Reading an antibody interface on a KH domain, one mutant at a time

The target is a KH domain-containing protein from Pentapetalae; the binder is an antibody, heavy chain H: and light chain L:, each numbered sequentially along its own sequence.

Target: MPLSRLPPPSAVEMVIPGHAVGKVMGKGGSNIDNIRKISGAAVDIIDSKSSRGDQIAIISGTQEQKRAAENLIQAFIMAT
Starting antibody: VH: QVQLQQSRAELARPGASVKMSCKASGYTFEKYTIQWVKQRPGQALEWIGYIITYFDLKKNNQKFKDKATLTADKSSSTAYMQLSSLTSDDSAVYYCARDGRGLDYWGQGTTLTVSS VL: DIVLTQSPAILSVTPGDSVSLSCRASQSVSNNLHWYQQRSHESPRLLITYASTLESGIPSRFSGNGSGTDFTLNINSVETEDFGMYFCQQSGGRSLTFGGGTKLEIK

The two are predicted to dock like this:
Amino acid sequence: MPLSRLPPPSAVEMVIPGHAVGKVMGKGGSNIDNIRKISGAAVDIIDSKSSRGDQIAIISGTQEQKRAAENLIQAFIMAT
Amino acid sequence: QVQLQQSRAELARPGASVKMSCKASGYTFEKYTIQWVKQRPGQALEWIGYIITYFDLKKNNQKFKDKATLTADKSSSTAYMQLSSLTSDDSAVYYCARDGRGLDYWGQGTTLTVSS
Amino acid sequence: DIVLTQSPAILSVTPGDSVSLSCRASQSVSNNLHWYQQRSHESPRLLITYASTLESGIPSRFSGNGSGTDFTLNINSVETEDFGMYFCQQSGGRSLTFGGGTKLEIK
């Protein structure tokens, strides 16, 4: 996301627990890149500034794209 | 239209194994999680586990770790669940459901009866 | 595991009544709470996602509210097709768990 723009009002935010960040991202970002590709959603990962290393996924796109991205991210979180 | 079609009812003896299927249509099968859920008569729903094929990713509820094996065939858009070492406690209806934003589409259920 | 406790277990009403069903979580699930209807001999049907978002095709007499640990499903002016079981389900942890259900039955 450009620093000069706010996310769209319809964007979904998901917390990624610190223990799951590695799994969601994958080696070299491979998992998150494939999540973007498969879902078609824009997914930005930002630091929540949590002491636990939590991060926030900001997900934007069509309703179907956001649904797919949320499902995929949640699946990786649950697999930890 | 999204549809999940499950295999027919099963009758099994204790100690046997059964493998039931969940055939998906109307969406891109590999992109969504398939959740498996158990329901004994008059009882609450119990989560078994999930699978998603694109990432070769799956997880079982710890309770079902040695009971249920989840697999899928991308080419036929079909998810499978094998239940092993059956006991009467395994008698239930088993559902598959697509997980998008909540469990938005459900199969019709497969009834398993385990009797001695 | 996060335990979801639904109350009441049985709710007997006359068509036209408005009702509220409760779901309480043993720890916070934020808004990761979903509601399902299951009519006799049918698969569950998703009604409400993320505590308050009505699924497409679900009548507007259904609504949900709450966050954290306390959640409510509301049915305004119950219709005869609404009788059946209602379950809450959480997705805020490392596992999915379901409430024990509330049976909505005709008085």

Every structure and every gain, loss or tie in this talk is a computational estimate, not a measurement.

Mutant 1. Against the target, the H:isoleucine 52 to tyrosine variant is predicted to perform on par with the best design so far, which at this point is the starting antibody, so the start stays in place. Residue 52 is in CDR-H2. Isoleucine packs on target Leu72, and so does tyrosine. Two neighbors lose a little: H:Tyr50 its hydrogen bond to the backbone of target Ala79, and H:Phe55 its packing on Leu72. My inference is that one hydrophobic contact simply replaces another.

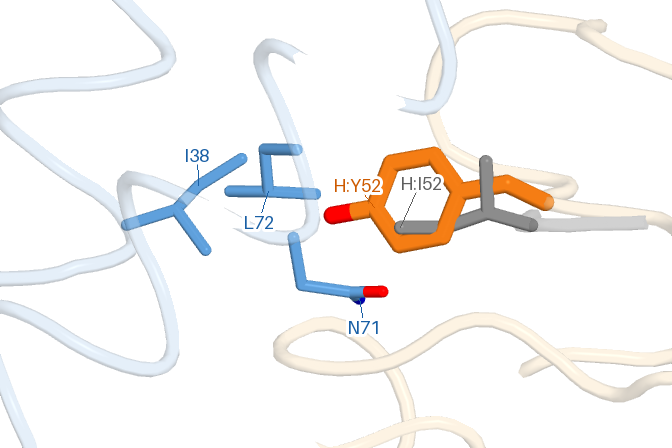
H:isoleucine 52 to tyrosine beside target Ile38, Asn71 and Leu72, with the old side chain in gray, the new one in orange and the target's residues in blue. These views use one predicted model apiece and draw its polar contacts as dashes; the text follows the consensus of the predictions, so the two can differ.

Mutant 2. Two changes are made to the binder: H:threonine 33 to proline, in CDR-H1, and L:serine 95 to threonine, in CDR-L3. The predicted outcome for binding is no change, and neither mutation is kept. H:Thr33 hydrogen-bonds to target Asn71; proline, whose side chain cannot form that bond, only grazes it. L:Ser95 and its threonine replacement both sit loosely near target Met78. The lost hydrogen bond is apparently not decisive here.

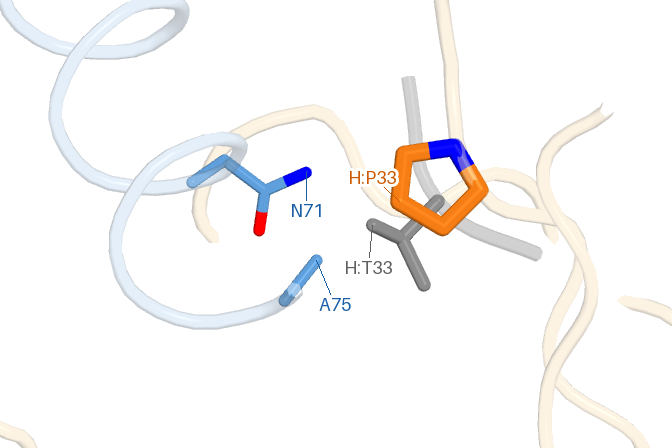
H:threonine 33 to proline, with target Asn71 and Ala75.

Mutant 3. With L:serine 95 to phenylalanine in place, the binder is predicted to match the best design so far, which remains the start. Despite its much larger ring, phenylalanine touches target Met78 as lightly as serine does. Elsewhere, H:Lys59 gains a hydrogen bond to the backbone of target Thr80, while L:Arg94 loses one to target His19. Position 95 looks like an edge of the interface, where size buys little.

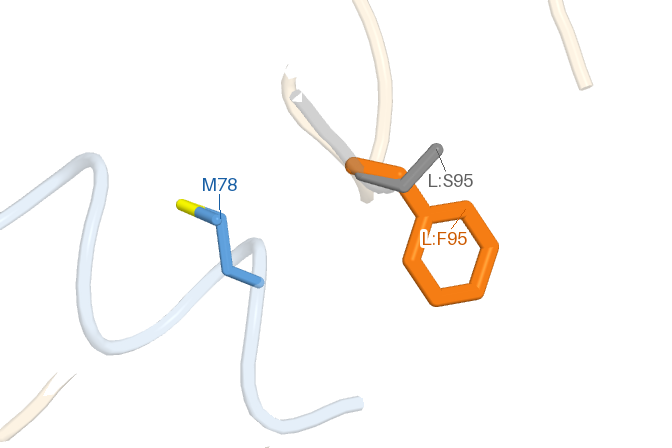
L:serine 95 to phenylalanine, with target Met78.

Mutant 4. The pair H:tyrosine 32 to glutamate and H:phenylalanine 55 to tryptophan leaves the antibody a much weaker binder, by prediction, and both mutations are dropped. In the best design so far, H:Tyr32 in CDR-H1 hydrogen-bonds to target Glu64 and packs on Arg67 and Ala68. H:Phe55 in CDR-H2 packs on Asn34, Ile35, Ile38, Leu72 and Phe76. The mutant's pose is too uncertain to read, so its contacts cannot explain the loss. Glutamate does bring a negative charge near Glu64, which may hurt, but the two mutations are not separated.

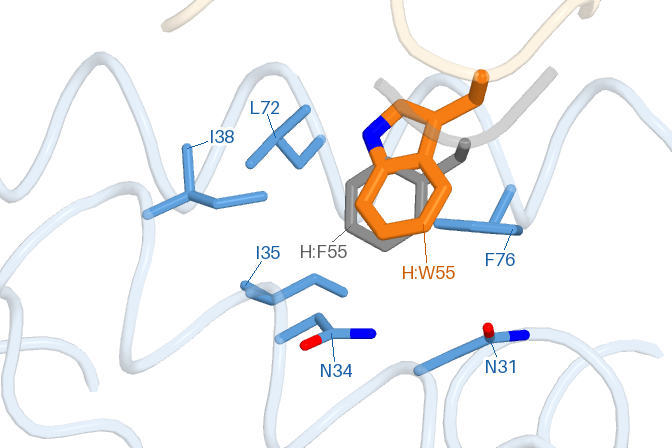
H:phenylalanine 55 to tryptophan, with target Asn31, Asn34, Ile35, Ile38, Leu72 and Phe76.

Mutant 5. My guess, from the computed ranking, is that H:leucine 57 to glycine with H:arginine 98 to serine weakens binding by a large margin; the start stays on top. H:Leu57, in CDR-H2, packs on target Ala75, Phe76 and Ala79. H:Arg98, in CDR-H3, sits near target Arg67, a like charge. Again the modelled pose cannot be trusted in detail. Glycine has no side chain to cover those hydrophobic residues, a plausible part of the loss, though the serine may share the blame.

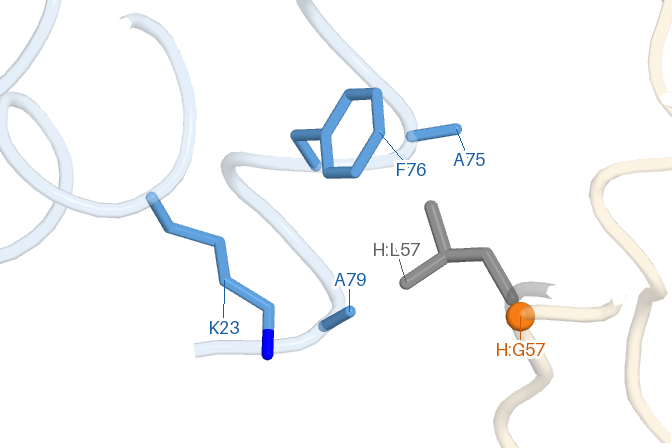
H:leucine 57 to glycine, with target Lys23, Ala75, Phe76 and Ala79.

Mutant 6. Against the target, the variant with H:tyrosine 54 to serine and H:phenylalanine 55 to serine is predicted to perform worse than the best design so far, so neither serine is kept. H:Tyr54 packs on target Asn34 and Ile38; its serine only grazes Ile38 and Leu72. H:Phe55 gives up its broad packing for a light touch on Phe76. H:Ile52 newly packs on Ala75 and Phe76, without making up the difference. Small, polar serines probably cover this hydrophobic patch poorly.

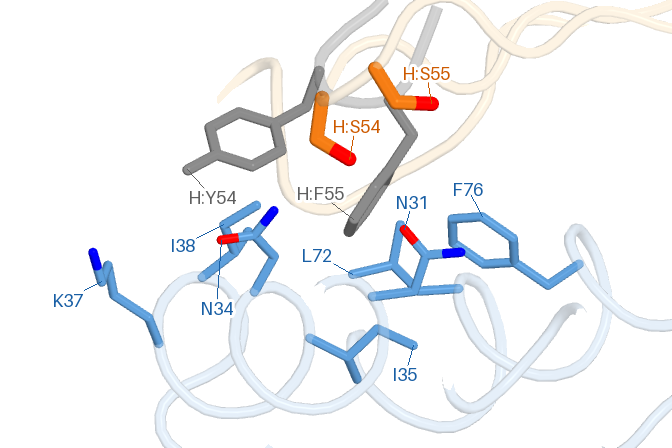
H:tyrosine 54 to serine and H:phenylalanine 55 to serine, with target Asn31, Asn34, Ile35, Lys37, Ile38, Leu72 and Phe76.

Mutant 7. Two changes are made to the binder: H:tyrosine 50 to isoleucine, in CDR-H2, and H:aspartate 99 to glutamine, in CDR-H3. The expected outcome for binding is no change, and the start carries on. H:Tyr50 hydrogen-bonds to the backbone of target Ala75 and Ala79 and packs on Ala75 and Met78. Isoleucine loses the hydrogen bonds but keeps the packing, which may be what counts. Residue 99 lies loosely by Asn71 before and after.

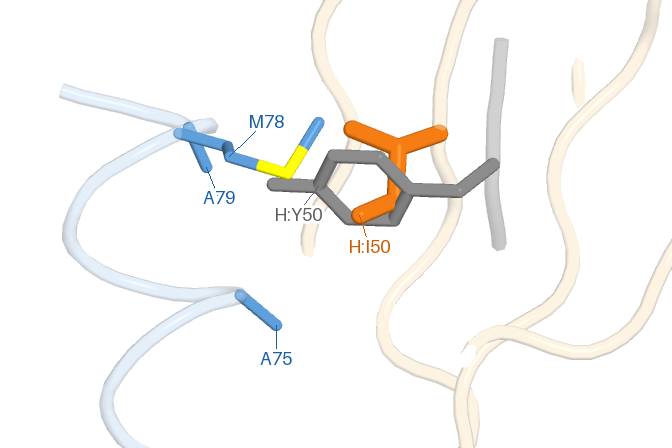
H:tyrosine 50 to isoleucine, with target Ala75, Met78 and Ala79.

Mutant 8. With H:lysine 31 to leucine and H:tyrosine 54 to methionine in place, the binder is predicted to underperform the best design so far, and both mutations are set aside. H:Lys31, in CDR-H1, packs on target Ile38 and hydrogen-bonds to its backbone. Leucine keeps the packing and gains a hydrogen bond from its own backbone to Asn71. Methionine 54 still packs on Ile38 but no longer on Asn34. Losing the tyrosine ring may matter, though the pair cannot say which mutation costs more.

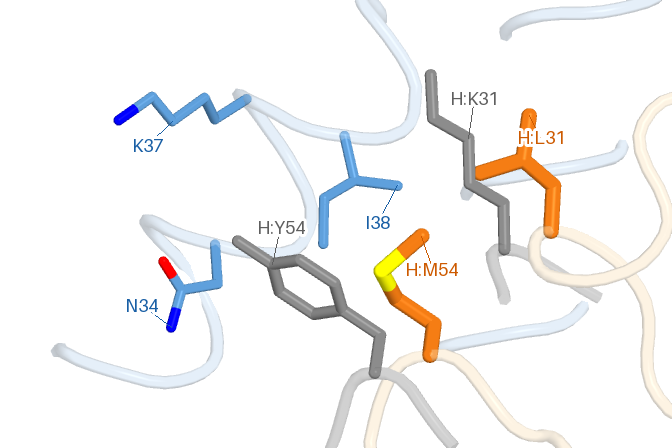
H:lysine 31 to leucine and H:tyrosine 54 to methionine, with target Asn34, Lys37 and Ile38.

Mutant 9. The pair H:lysine 31 to aspartate and H:tyrosine 32 to isoleucine leaves the antibody a weaker binder, by prediction, so the start is still the reference. Aspartate 31 only brushes target Ile38 and Leu72, where lysine packs and hydrogen-bonds. Isoleucine 32 holds no lasting contact, where tyrosine reaches Glu64, Arg67 and Ala68. The likely cost is contact lost at both positions, in unknown shares.

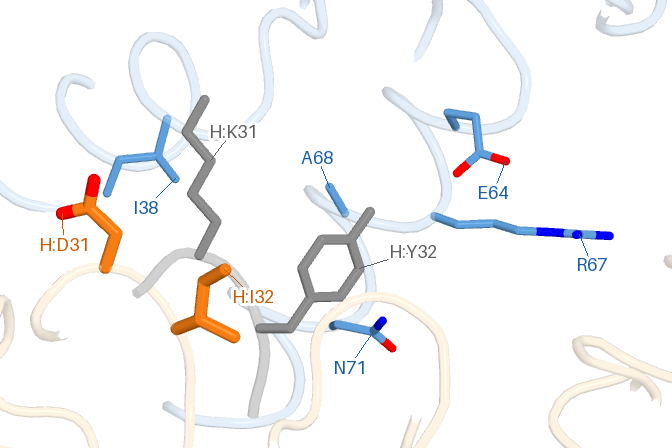
H:lysine 31 to aspartate and H:tyrosine 32 to isoleucine, with target Ile38, Glu64, Arg67, Ala68 and Asn71.

Mutant 10. My guess, following the model, is that H:tyrosine 54 to methionine with L:arginine 94 to serine weakens binding, and neither goes forward. Methionine again keeps target Ile38 and loses Asn34. L:Arg94, in CDR-L3, packs on and hydrogen-bonds to target His19 and also hydrogen-bonds to the backbone of Thr80. Serine, much shorter, keeps none of this and only skims Met78. That is a plausible cost, but methionine came along too.

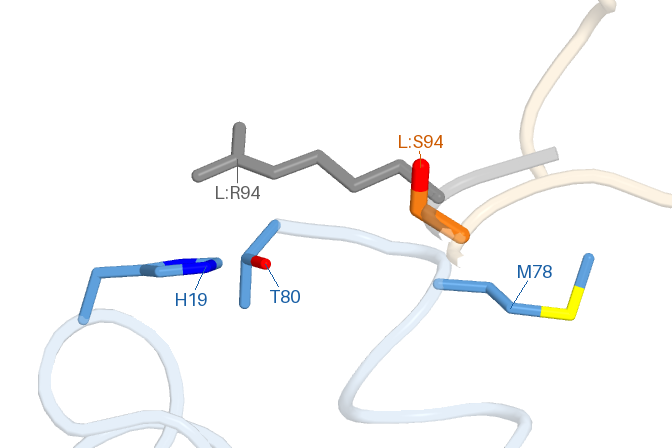
L:arginine 94 to serine, with target His19, Met78 and Thr80.

Mutant 11. Against the target, the variant with H:tyrosine 32 to glycine and L:tyrosine 50 to phenylalanine is predicted to perform worse than the best design so far, which is still the start. Glycine 32 gives up target Glu64, Arg67 and Ala68 for a faint touch on Asn71. L:Tyr50, in CDR-L2, lies loosely by Glu70, and phenylalanine has no stable contact. The absent side chain at H:32 is the more visible loss, though not proven to be the cause.

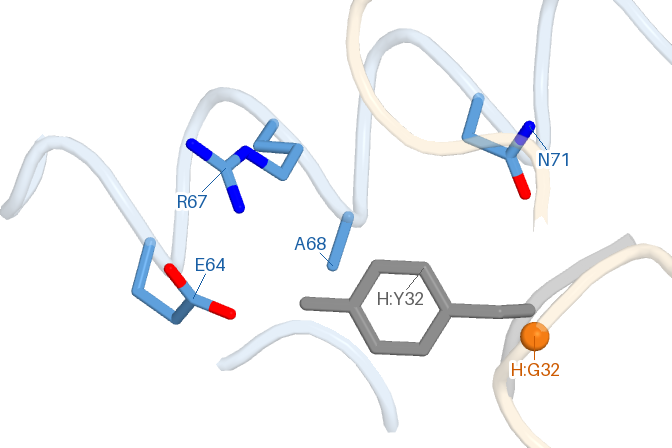
H:tyrosine 32 to glycine, with target Glu64, Arg67, Ala68 and Asn71.

Mutant 12. A change is made to the binder: L:asparagine 32 to tyrosine, in CDR-L1. The predicted outcome for binding is an improvement, and this becomes the best design so far. Asparagine has no lasting contact with the target; tyrosine hydrogen-bonds to target Glu70 and packs on it. The heavy chain gives up two contacts, H:Tyr32 on Ala68 and H:Tyr50 with the backbone of Ala79. Since this mutation is alone, the predicted gain belongs to it, probably through the larger side chain's new contacts.

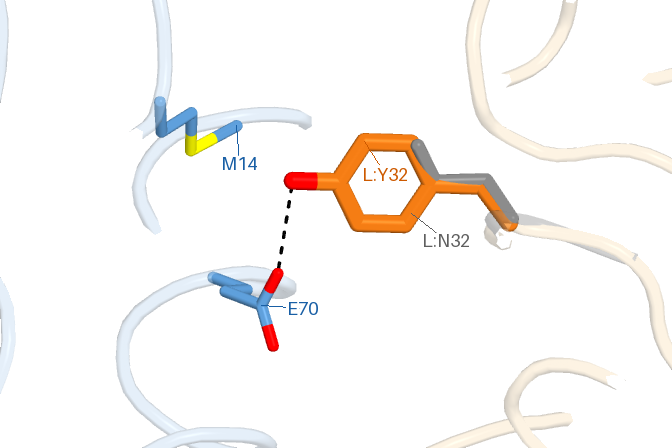
L:asparagine 32 to tyrosine, with target Met14 and Glu70 and the old binder laid onto the new pose.

Mutant 13. With H:phenylalanine 55 to tyrosine and L:glycine 93 to tyrosine in place, the binder is predicted to fall far behind the best design so far, and only L:Tyr32 stays. H:Phe55 now packs on target Asn34, Ile35, Ile38 and Phe76. Its tyrosine replacement hydrogen-bonds to Asn34 but packs only on Phe76. L:Tyr93 newly packs on Pro17 and His19. The added hydroxyl may suit this hydrophobic patch poorly, but L:Tyr93 could also be responsible.

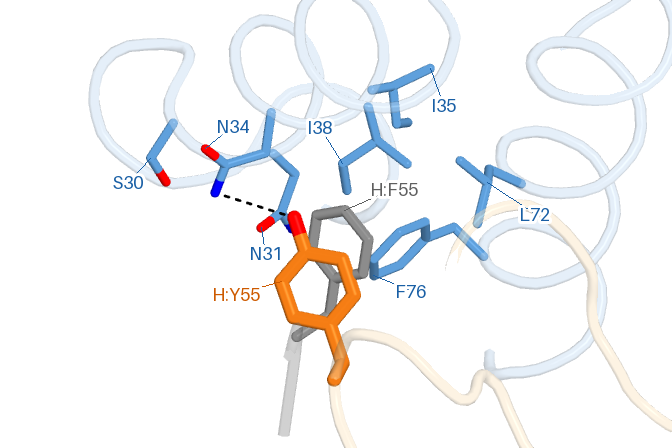
H:phenylalanine 55 to tyrosine, with target Ser30, Asn31, Asn34, Ile35, Ile38, Leu72 and Phe76.

Mutant 14. The single mutation L:leucine 96 to alanine leaves the antibody a much weaker binder, by prediction, and it is not kept. L:Leu96, in CDR-L3, packs on target Met78; alanine hardly reaches it. H:Trp47 also loses Met78, and H:Leu57 loses Ala75. Some heavy-chain contacts appear in exchange, including H:Ile52 on Ala75 and Phe76. Here the loss traces to one mutation, and the smaller hydrophobic side chain is the likely reason.

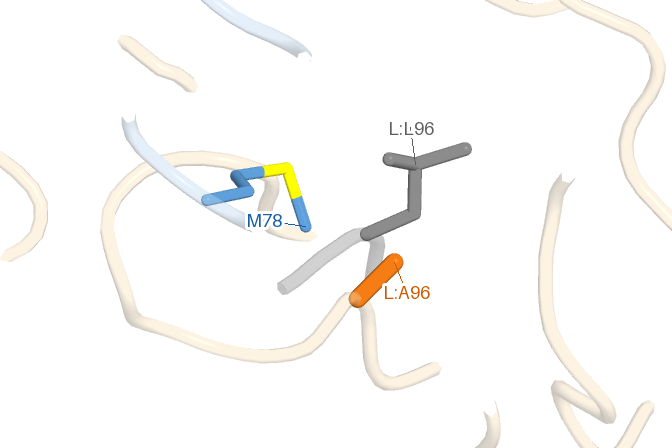
L:leucine 96 to alanine, with target Met78.

Mutant 15. My guess, on the computed evidence, is that H:tyrosine 54 to glutamate with L:glycine 92 to phenylalanine weakens binding, so both are discarded. H:Tyr54 now hydrogen-bonds to target Asn34 and packs on Asn34 and Ile38; glutamate keeps only Ile38. L:Gly92, in CDR-L3, lies loosely by Gln74, and phenylalanine finds no steady partner. A charged side chain is probably a poor match for Ile38, but the phenylalanine may contribute.

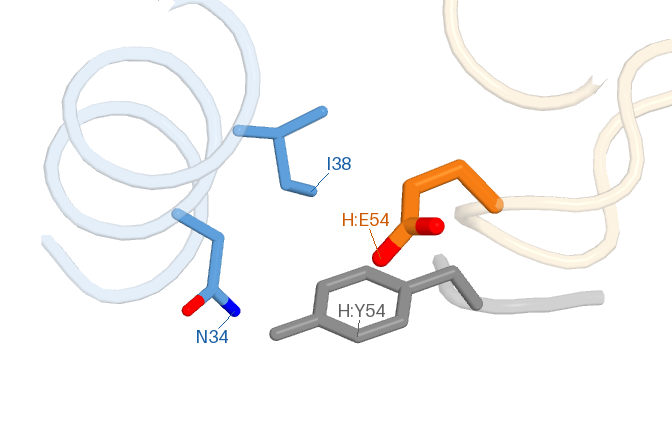
H:tyrosine 54 to glutamate, with target Asn34 and Ile38.

Mutant 16. Against the target, the variant with H:tyrosine 54 to isoleucine and H:leucine 57 to valine is predicted to perform far worse than the best design so far, which is unchanged. Isoleucine 54 packs on target Ile38 but not Asn34. Valine 57 packs on Phe76 but loses Ala75 and Ala79. H:Tyr50 regains its hydrogen bond to the backbone of Ala79, to little effect. Both replacements stay hydrophobic but fill less space, a possible reason for the size of the drop.

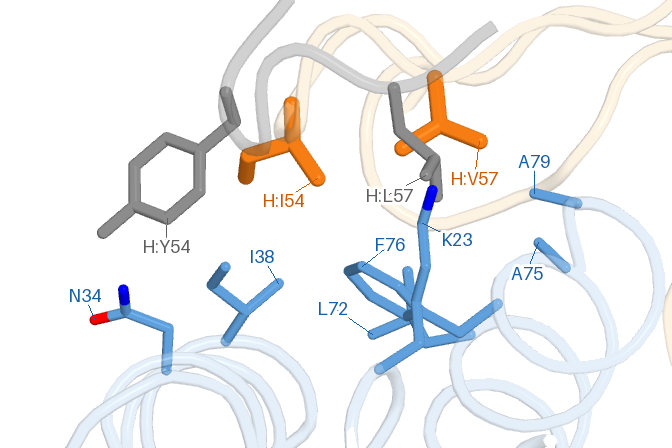
H:tyrosine 54 to isoleucine and H:leucine 57 to valine, with target Lys23, Asn34, Ile38, Leu72, Ala75, Phe76 and Ala79.

Mutant 17. Two changes are made to the binder, both in CDR-H1: H:tyrosine 32 to phenylalanine and H:threonine 33 to serine. The predicted outcome for binding is an improvement, and both join L:Tyr32 in the best design so far. H:Tyr32 had lost its steady contacts; phenylalanine packs on target Glu64, Arg67 and Ala68. Serine 33 hydrogen-bonds to Asn71 through both backbone and side chain, where threonine only brushed Ala75. H:Arg98 also forms a salt bridge with Glu64. These contacts plausibly help together; the credit cannot be divided.

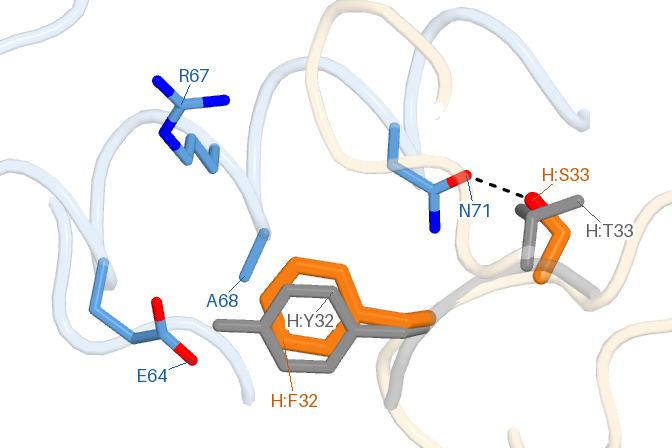
H:tyrosine 32 to phenylalanine and H:threonine 33 to serine, with target Glu64, Arg67, Ala68 and Asn71 and the old binder laid onto the new pose.

Mutant 18. With H:isoleucine 52 to glutamate and L:asparagine 31 to lysine in place, the binder is predicted to outperform the best design so far, and both mutations are kept. Glutamate 52 only grazes target Leu72 and Ala75, so isoleucine's packing is lost. L:Lys31, in CDR-L1, goes from no lasting contact to a hydrogen bond with the backbone of Glu13. H:Arg101 gains a hydrogen bond to Gln63. The new polar contacts may outweigh the lost packing, but the pair does not show which mutation helps.

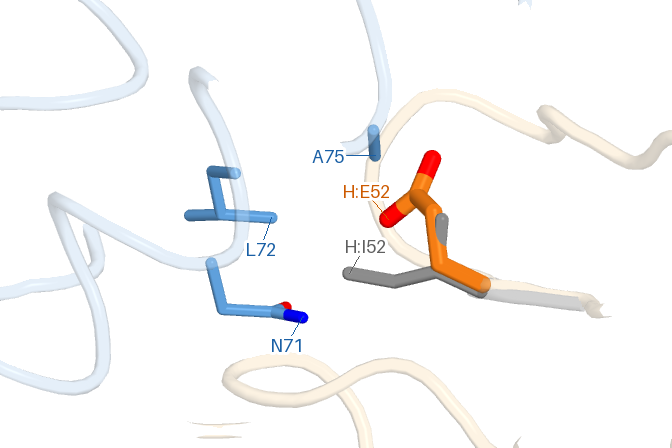
H:isoleucine 52 to glutamate, with target Asn71, Leu72 and Ala75.

That last mutant is the overall best, predicted to be far better than the start. It carries H:Phe32, H:Ser33, H:Glu52, L:Lys31 and L:Tyr32.

Final antibody: VH: QVQLQQSRAELARPGASVKMSCKASGYTFEKFSIQWVKQRPGQALEWIGYIETYFDLKKNNQKFKDKATLTADKSSSTAYMQLSSLTSDDSAVYYCARDGRGLDYWGQGTTLTVSS VL: DIVLTQSPAILSVTPGDSVSLSCRASQSVSKYLHWYQQRSHESPRLLITYASTLESGIPSRFSGNGSGTDFTLNINSVETEDFGMYFCQQSGGRSLTFGGGTKLEIK

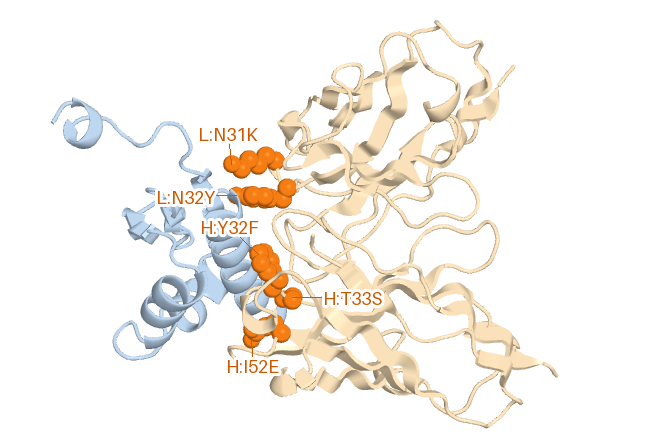
The whole final complex, with the target in pale blue, the binder in pale orange and the side chains that differ from the start as orange spheres.

So what does this target want from a binder? The predictions favor hydrophobic side chains of the right size over its helical patch. The clearest case is L:96, where leucine covers Met78 and alanine alone costs a great deal. H:Phe55, over Ile35 and Phe76, and H:Leu57, over Ala75 and Phe76, also look worth keeping: every replacement tried there lost, though always alongside another mutation. The same doubt applies to H:Tyr54, by Asn34 and Ile38, where serine, methionine, glutamate and isoleucine all sat in losing pairs.

At H:32 the predictions favor an aromatic ring near Glu64, Arg67 and Ala68: phenylalanine sits in a winning pair, while glutamate, isoleucine and glycine sit in losing ones. On the light chain, tyrosine at L:32 helps on its own, and lysine at L:31 is a promising partner for the backbone of Glu13. H:Lys31 and L:Arg94 are best left alone, on evidence from pairs only.

Other positions are more forgiving. H:52 accepts tyrosine, and glutamate within a winning pair; L:95 accepts phenylalanine; H:33 and H:50 tolerate change in the pairs tested. What to avoid, by these predictions, is shrinking the hydrophobic side chains at the center, or putting charge or extra polarity among them.